Engineer: What surface of the target does this antibody Fv cover?

Analyst: A mostly helical face of a DUF721 domain-containing protein from a Bacteroidota bacterium, with hydrophobic side chains among polar ones. The structures and outcomes come from prediction, so they are presumably sensible estimates, but none is a measurement.

Engineer: Here is the target: MARRSNQQPLSEVIRELMSNYRLEGKLQKARIIEAWPQVTGEMITNHTRDLYFKGSKLFVKLDSPALKTELSYQKSQIIKSLNEIVGQEIVSDIIFS

And the starting heavy (HC) and light (LC) variable domains, each numbered sequentially: VH: QVQLVQSGAEVKKPGSSVKVSCKASGGSVNILAISWVRQAPGQGLEWMGWIFAVDGKTNYAQKFQGRVIITADESSNTAYMELNSLKSEDTAVYYCAKELFFAGSPRSNNGPFVIGIWGQGTMVTVSS VL: DIVLTQTPLSLPVSLGDQASISCRSSQSLLKKNGSNSLHWYLQKPGQSPKLLIYKVSNRASGVPDRFSGSGSGTDFTLKISRVEAEDLGVYFCSQTGGDPRTTFGAGTKLELK

Backbone model:
């Protein structure tokens, strides 16, 4: 059974690789969002109104100014913990709103 | 540097109530989460309950349910513990303690709050 | 309730000795696939307790590296590699996340021979 590999257009190979990288990136970001309760616990999660990415930045909506202040002091530790769960440097910064 | 300063010692009669205050000052001023722990003379530590000041939700040890009321006033950065229907067995030093947030790692994260900074203690003596 | 049993209750030492304190939990403290919420406190004479070790093995700020914690599940140990005079007092283990949320061991008094 012969393969046609040596005539495959380079543009198709590049497109497939880029598609795989995009899919892996989305999966890792979803794993970060699922890890939020593990890193911050139930009480903080119950006051987290929204979690989403823009690029490598994680945007977090909290319903309390006191929580924003407290978590801001721990931003670096939260980033480190989230990235360790995934095993990759996915989160570069957290923006609290 | 955060400090917790508690109200002074009290002498109470059985059947009465006591309300101990705990004011946070210095460093970070938020009392986000406060536990109350007591220590009878020469005895160990007994957790009574805690408050999450953001929403005022409390959790009490079953032994104290119905007798203890823990409150917080974010504007004054002060927590309060009220213990009702006092008995001689309630004679103890009462501590407030700020829960510290430690973001978890996958291996050690099962709750980011740990009792960390303790007040100086308030002696409550219940004399019959 | 989760009961924490400390041994020994009294530990006489000479300065420079290694000390080892055990804390055994009546229930496994292993939660969220591998984490254990067990902590250690030191109460020096006439003082409030102070956090030494959180989540089994993490030293609190300012705690010397001669203090180390280990264990998992039901069995936990605090070690002091070289006891100094400032280390004397009562050591408590504590758990979080049970019902009641927090319980303490009875304490281990580290004292001079």
């Amino acid at each position: 059974m012969a393969r046609r590999s040596n005539q495959q257009p380079l543009s198709e190979v590049i497109r497939e690789l880029m598609s795989n990288y995009r899919l892996e990136g989305k999966l890792q970001k979803a794993r970060i969002i699922e890890a939020w309760p593990q890193v911050t616990g139930e009480m903080i999660t119950n006051h987290t109104r929204d979690l989403y990415f823009k690029g490598s930045k994680l945007f977090v909506k909290l319903d309390s100014p006191a929580l924003k202040t407290e978590l801001s002091y721990q931003k670096s530790q939260i980033i480190k913990s989230l990235n360790e769960i995934v095993g990759q440097e996915i989160v570069s910064d957290i923006i609290f709103s | 540097q955060v400090q917790l300063v508690q109200s002074g010692a009290e002498v109470k009669k059985p059947g009465s109530s006591v309300k101990v205050s705990c004011k946070a000052s210095g460093g970070s001023v938020n009392i986000l989460a406060i536990s109350w722990v007591r220590q009878a003379p020469g005895q160990g530590l007994e957790w009574m309950g805690w408050i999450f000041a953001v929403d005022g939700k409390t959790n009490y040890a079953q032994k104290f349910q119905g007798r203890v009321i823990i409150t917080a006033d974010e504007s004054s950065n002060t927590a309060y513990m009220e213990l009702n229907s006092l008995k001689s067995e309630d004679t103890a030093v009462y501590y407030c303690a700020k829960e510290l947030f430690f973001a978890g790692s996958p291996r050690s994260n099962n709750g980011p709050f740990v009792i960390g900074i303790w007040g100086q203690g308030t002696m409550v003596t219940v004399s019959s | 309730d989760i009961v924490l049993t400390q041994t020994p209750l009294s530990l006489p030492v000479s300065l420079g000795d290694q000390a080892s304190i055990s804390c055994r939990s009546s229930q496994s403290l292993l939660k969220k696939n591998g984490s254990n919420s067990l902590h250690w406190y030191l109460q020096k004479p006439g003082q409030s307790p102070k956090l030494l070790i959180y989540k089994v093995s993490n030293r609190a700020s300012g705690v010397p590296d001669r203090f180390s914690g280990s264990g998992s599940g039901t069995d936990f140990t605090l070690k002091i590699s070289r006891v100094e005079a400032e280390d004397l007092g009562v050591y408590f283990c504590s758990q979080t996340g049970g019902d009641p949320r927090t319980t303490f061991g009875a304490g281990t008094k580290l004292e001079l021979k």

What does HC L32G/P106E do?

Analyst: HC L32 in CDR-H1 rests on target L67 and E70, and HC P106 in CDR-H3 on target I85. Predicted affinity falls sharply, and no reliable pose emerges. Losing the leucine or putting a charge beside isoleucine could each be responsible.

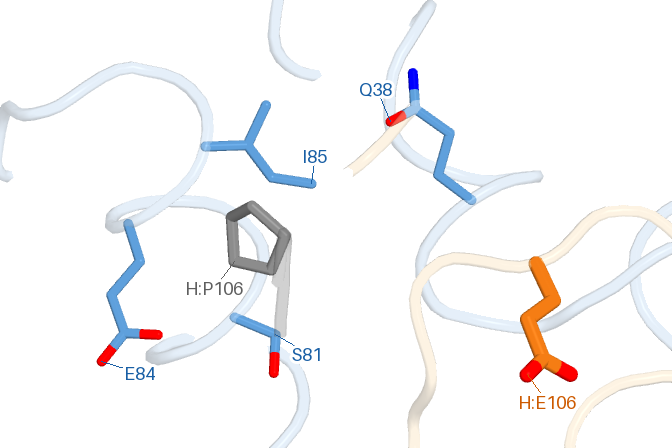
HC P106E overlaid on the earlier pose near target E84 and I85, with the old side chain gray, the new one orange and target residues blue. Dashes in these pictures mark polar contacts in a single prediction; the discussion ignores those that don't recur across predictions.

Engineer: And HC D55L?

Analyst: This CDR-H2 aspartate lies against target H47 and hydrogen-bonds to it. The modelled interaction gets much weaker, leaving the binder's placement uncertain. Leucine cannot make that bond, which probably matters.

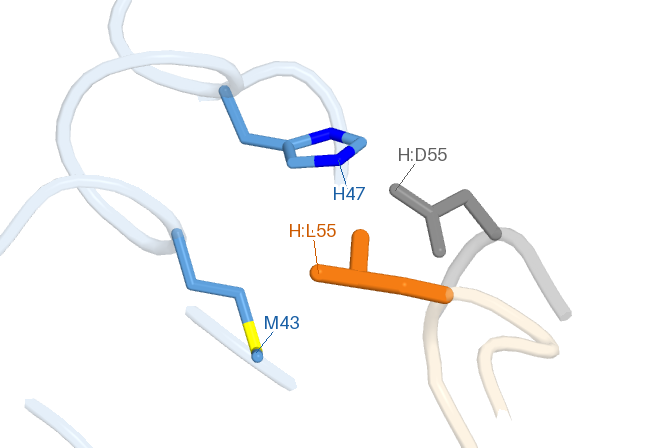
HC D55L beside target M43 and H47.

Engineer: What about HC G111P?

Analyst: The glycine, in CDR-H3, has no lasting contact with the target. Predicted affinity increases, so this mutant becomes the running best. Proline makes no lasting contact either; it may restrict the loop to a useful shape.

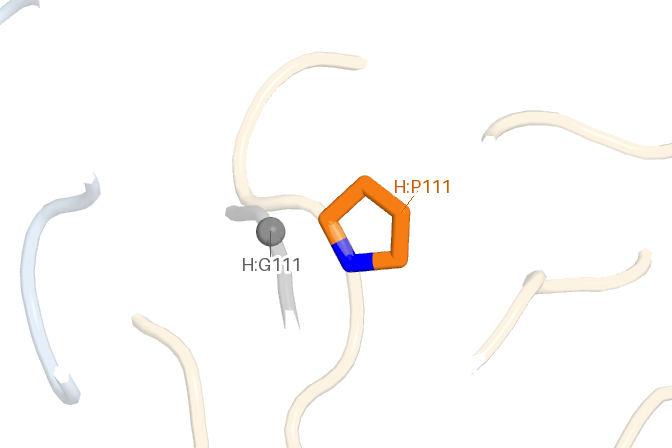
HC G111P, with no target residue near enough to show.

Engineer: On that background, HC F101N?

Analyst: HC F101 in CDR-H3 nestles among target T40, I44, E70, L71, Q74 and I78, and its backbone hydrogen-bonds to E70. The swap is predicted to be very harmful, with no dependable pose. A small polar amide is presumably a poor filling for this largely hydrophobic pocket.

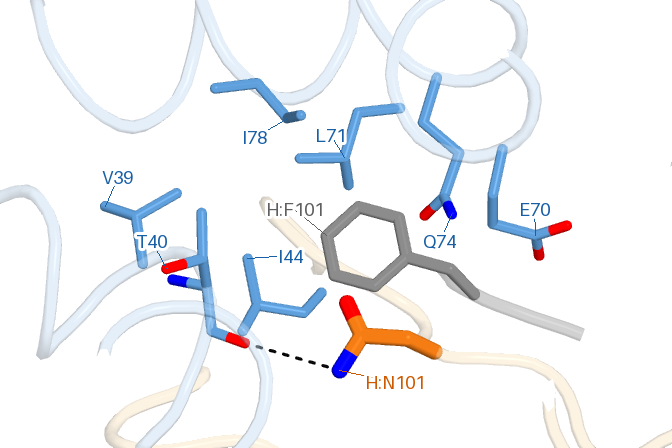
HC F101N among target T40, I44, L71, Q74 and I78.

Engineer: How does HC N30R/P112Y fare?

Analyst: HC N30 touches target A66, and HC P112 touches target T40 and G41. The pair is predicted to be harmless but no help, so the running best stays. The arginine adds target T69, while the tyrosine loses hold and HC P111 takes over its partners, also reaching target V39. HC F52 and F101 shed some packing, so gains and losses may cancel.

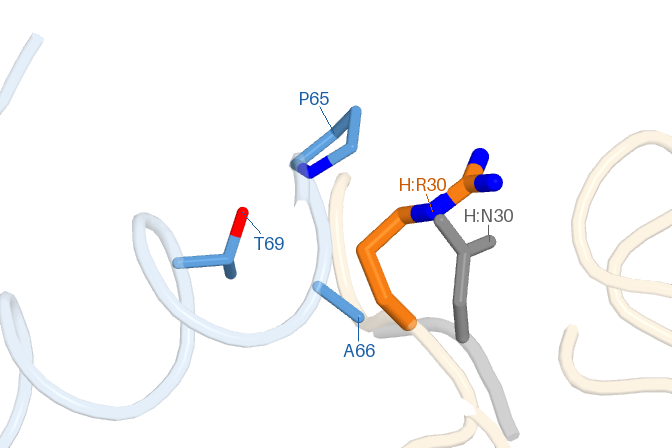
HC N30R near target P65, A66 and T69.

Engineer: What happens with HC G104A/F113W?

Analyst: Both are in CDR-H3. The backbone of HC G104 hydrogen-bonds to target S81 and to the backbone of target V39, while HC F113 leans on target I44. The modelled interaction gets stronger, and both swaps join the running best. Alanine keeps those bonds and adds packing on V39; tryptophan spreads across target M43, I44 and E70. HC F102 and A103 also engage target Q77, and HC N109 reaches target Q38. Fuller packing is a plausible reason, though neither swap can be credited alone.

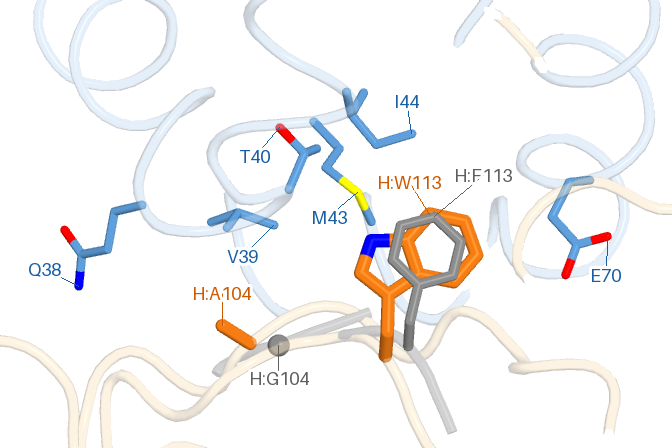
HC G104A/F113W with target V39, M43, I44 and E70.

Engineer: Then HC S28R/E99D?

Analyst: HC S28 grazes target T69 and Y73, and HC E99 grazes target E70. Predicted affinity is lower. The arginine settles against Y73, but the shorter aspartate has no consistent contact, and HC F102 leaves target Q77. These small changes don't clearly explain the drop.

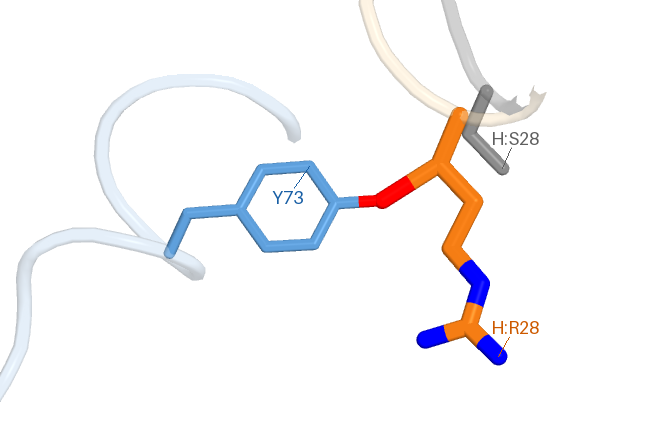
HC S28R beside target Y73.

Engineer: What of HC F101Y/A103L?

Analyst: HC F101 occupies its pocket, while HC A103 touches target Q77 and I78, with a backbone hydrogen bond to Q77. Predicted affinity decreases steeply. Tyrosine gains hydrogen bonds to the target T40 backbone and to Q74, but loses I78. Leucine keeps the packing without the Q77 bond, and a salt bridge from HC K98 to target E70 disappears. The extra bulk at either position may displace the loop.

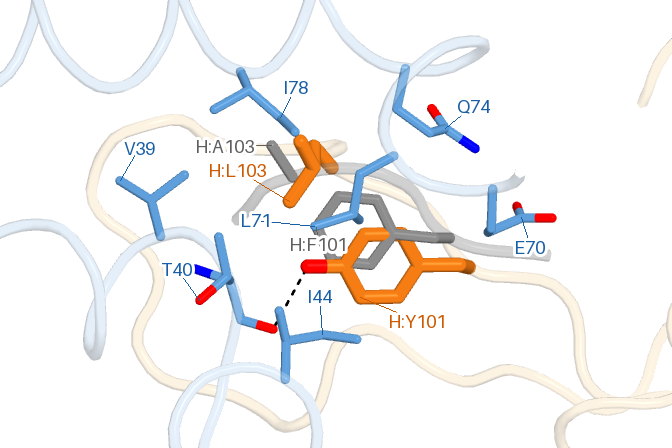
HC F101Y/A103L among target T40, I44, E70, Q74 and I78.

Engineer: And HC F52L?

Analyst: This CDR-H2 ring lies on target M43 and L67. Predicted affinity is far lower. Leucine retains only M43, HC W50 loses M43, and HC V54 trades target S64 and L67 for M43. The broad ring seems to support its neighbours' packing in a way that hydrophobicity alone does not.

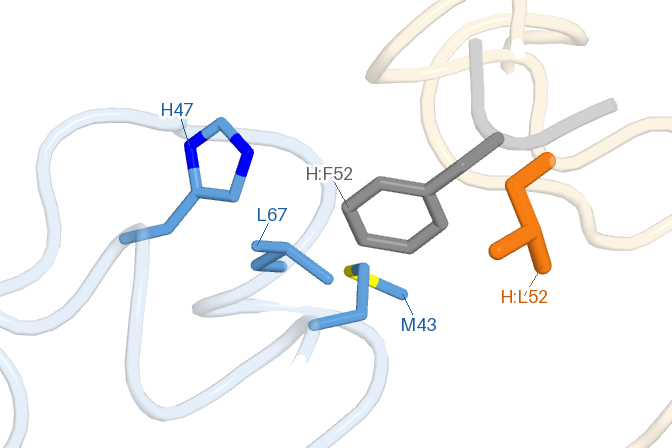
HC F52L near target M43, H47 and L67.

Engineer: What does HC A103P do?

Analyst: It replaces the alanine that sits on target Q77 and I78 and bonds to Q77. The swap is predicted to be helpful and is carried into the running best. Proline keeps that packing and adds target Q74, although the hydrogen bond goes, as does the HC F102 contact with Q77. Its compact ring probably fits the helix surface while stiffening the loop.

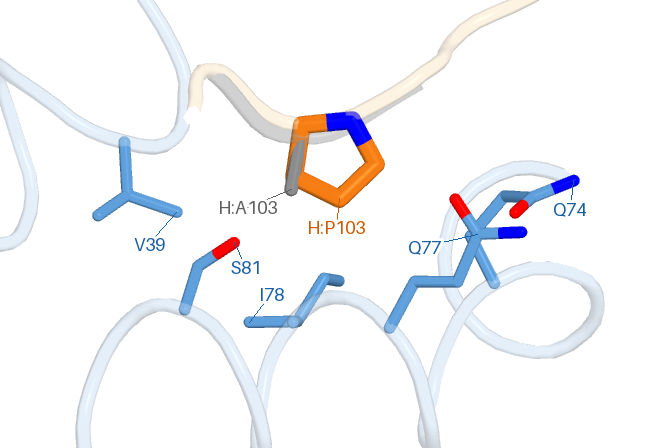
HC A103P against target Q74, Q77 and I78.

Engineer: From there, HC L100M/F101M?

Analyst: HC L100 only brushes target E70, while HC F101 fills the pocket. The modelled interaction gets far weaker. HC M100 remains marginal. HC M101 keeps target I44, L71 and I78 and bonds to Q74 through its backbone, but loses packing on T40 and Q74; HC P103 loses Q74 too. A flexible chain may fill the pocket less well than a ring, though the swaps aren't separated.

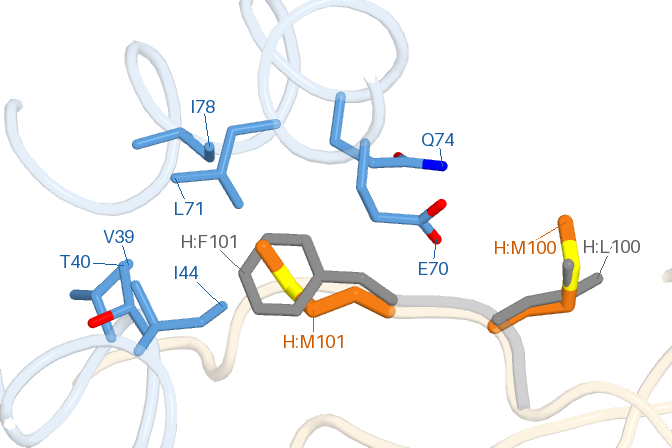
HC L100M/F101M with target T40, I44, E70, L71 and I78.

Engineer: How about HC V54N?

Analyst: The valine, in CDR-H2, contacts target H47, S64 and L67. Predicted affinity decreases. Asparagine hardly reaches H47, and the binder shifts: CDR-H1 finds new backbone hydrogen bonds to target E70 and Y73, but HC L32 and W50 lose their packing. A compact nonpolar group likely suits this spot better.

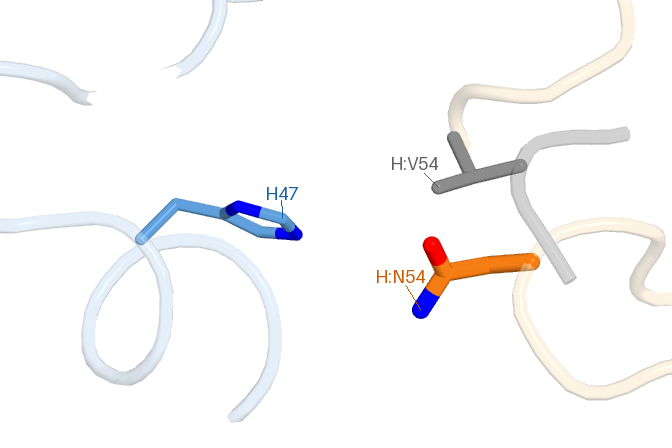
HC V54N near target H47, with the earlier binder overlaid on the new pose.

Engineer: And HC D55R/S105L?

Analyst: HC D55 bonds to target H47, and HC S105 skims target Q38 and S81. The pair is predicted to be severely harmful, and no trustworthy pose results. As with D55L, losing the histidine's hydrogen-bond partner is a likely cause, but the leucine at HC 105 could contribute.

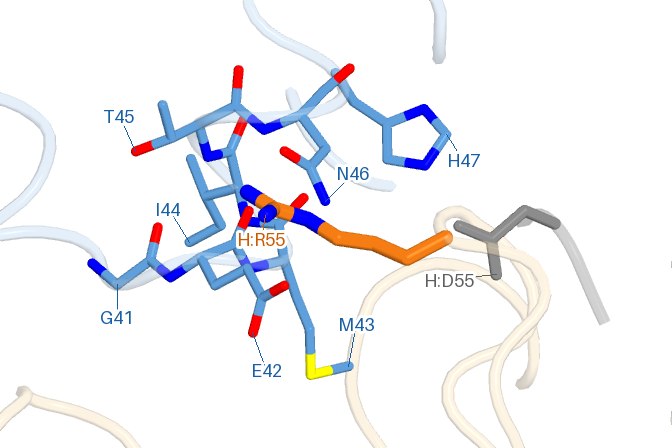
HC D55R overlaid on the earlier pose near target M43, N46 and H47.

Engineer: What comes of HC F102P?

Analyst: This phenylalanine makes only glancing contact with target Q74. Predicted affinity is much lower. Proline just grazes target Q77, HC N109 leaves target Q38, and HC P111 meets target T40 and G41. With so little direct contact at stake, I suspect a distorted backbone next to HC F101.

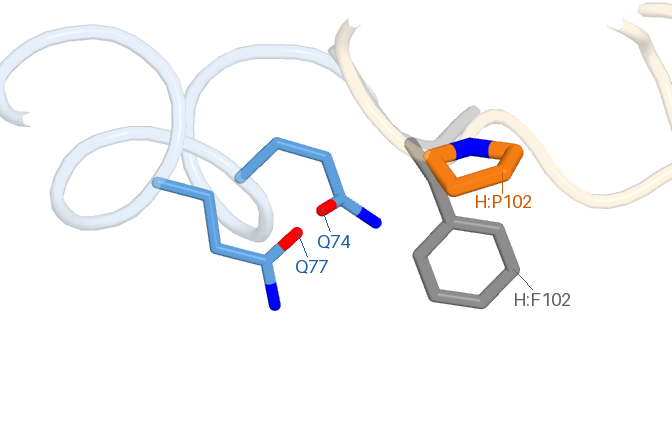
HC F102P beside target Q74 and Q77.

Engineer: What about HC N109D?

Analyst: The asparagine, in CDR-H3, rests against target Q38. The modelled interaction gets weaker. Aspartate holds no stable contact, perhaps because its charge favors water over that packing.

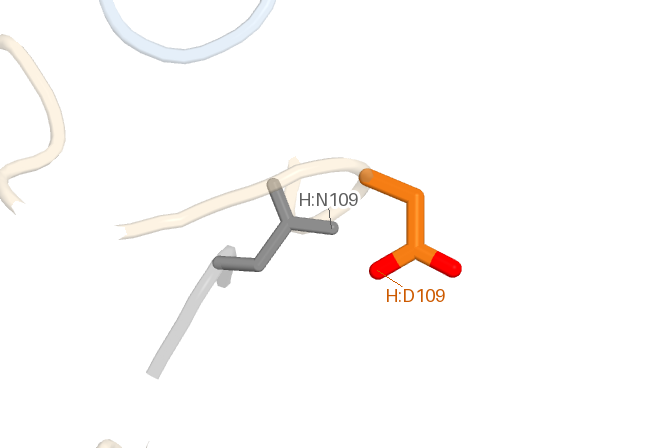
HC N109D, with the earlier binder overlaid on the new pose and no target residue near enough to show.

Engineer: And HC F101Q?

Analyst: The ring here contacts target T40, I44, L71, Q74 and I78. Predicted affinity drops heavily, and the pose is unresolved. Glutamine is longer than asparagine, but apparently its amide is no substitute for a nonpolar ring either.

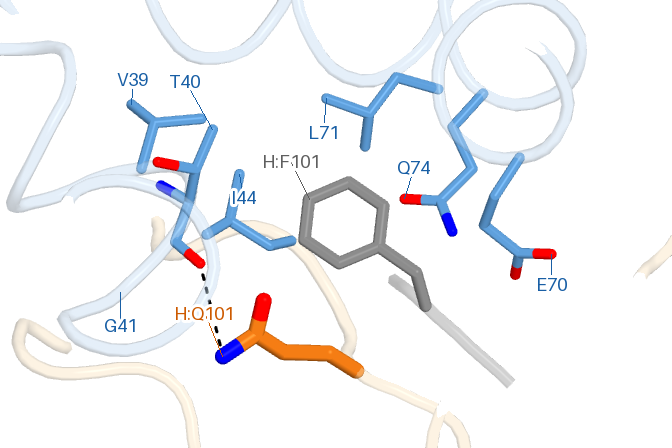
HC F101Q among target T40, I44, L71 and Q74.

Engineer: How does HC V54Y/P106A turn out?

Analyst: HC V54 touches target H47, S64 and L67, and HC P106 covers target E84 and I85. The mutant is predicted to be harmful. Tyrosine loses L67, alanine loses E84, and HC D55 no longer packs against H47. A new backbone hydrogen bond from HC S105 to target Q38 evidently doesn't compensate. Either swap could be spoiling the fit.

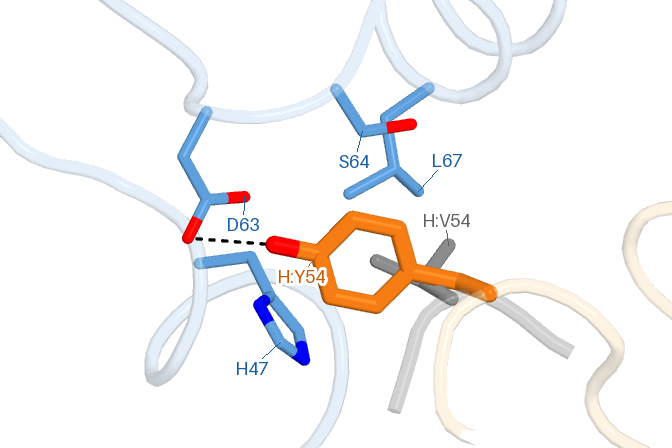
HC V54Y near target H47, D63, S64 and L67.

Engineer: Which design is best overall?

Analyst: The one with HC A103P/G104A/G111P/F113W and an unchanged LC. Its predicted affinity is far higher than at the start, and its interface is confidently modelled. The sequences are: VH: QVQLVQSGAEVKKPGSSVKVSCKASGGSVNILAISWVRQAPGQGLEWMGWIFAVDGKTNYAQKFQGRVIITADESSNTAYMELNSLKSEDTAVYYCAKELFFPASPRSNNPPWVIGIWGQGTMVTVSS VL: DIVLTQTPLSLPVSLGDQASISCRSSQSLLKKNGSNSLHWYLQKPGQSPKLLIYKVSNRASGVPDRFSGSGSGTDFTLKISRVEAEDLGVYFCSQTGGDPRTTFGAGTKLELK

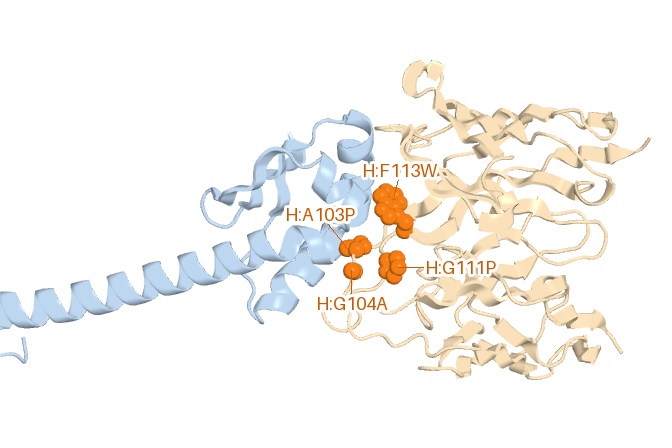
The final complex, with the target pale blue, the binder pale orange and side chains that differ from the start as orange spheres.

Engineer: So what does this target want from a binder?

Analyst: The predictions favor phenylalanine at HC 101, in the pocket lined by target I44, L71 and I78. Around target M43, H47 and L67, they favor an aromatic ring at HC 52, compact valine at HC 54 and aspartate at HC 55 to bond with H47, with HC L32 and W50 alongside.

In CDR-H3, they favor proline at HC 103 and 111, the pairing of alanine at HC 104 with tryptophan at HC 113, and neutral asparagine at HC 109. The best model also keeps HC P106 on target E84 and I85, and the salt bridge from HC K98 to target E70.

They argue against polar amides at HC 54 or 101, shrinking HC F52, replacing HC D55, and proline at HC 102. New hydrogen bonds are a poor bargain in these models when they come with the loss of established hydrophobic packing.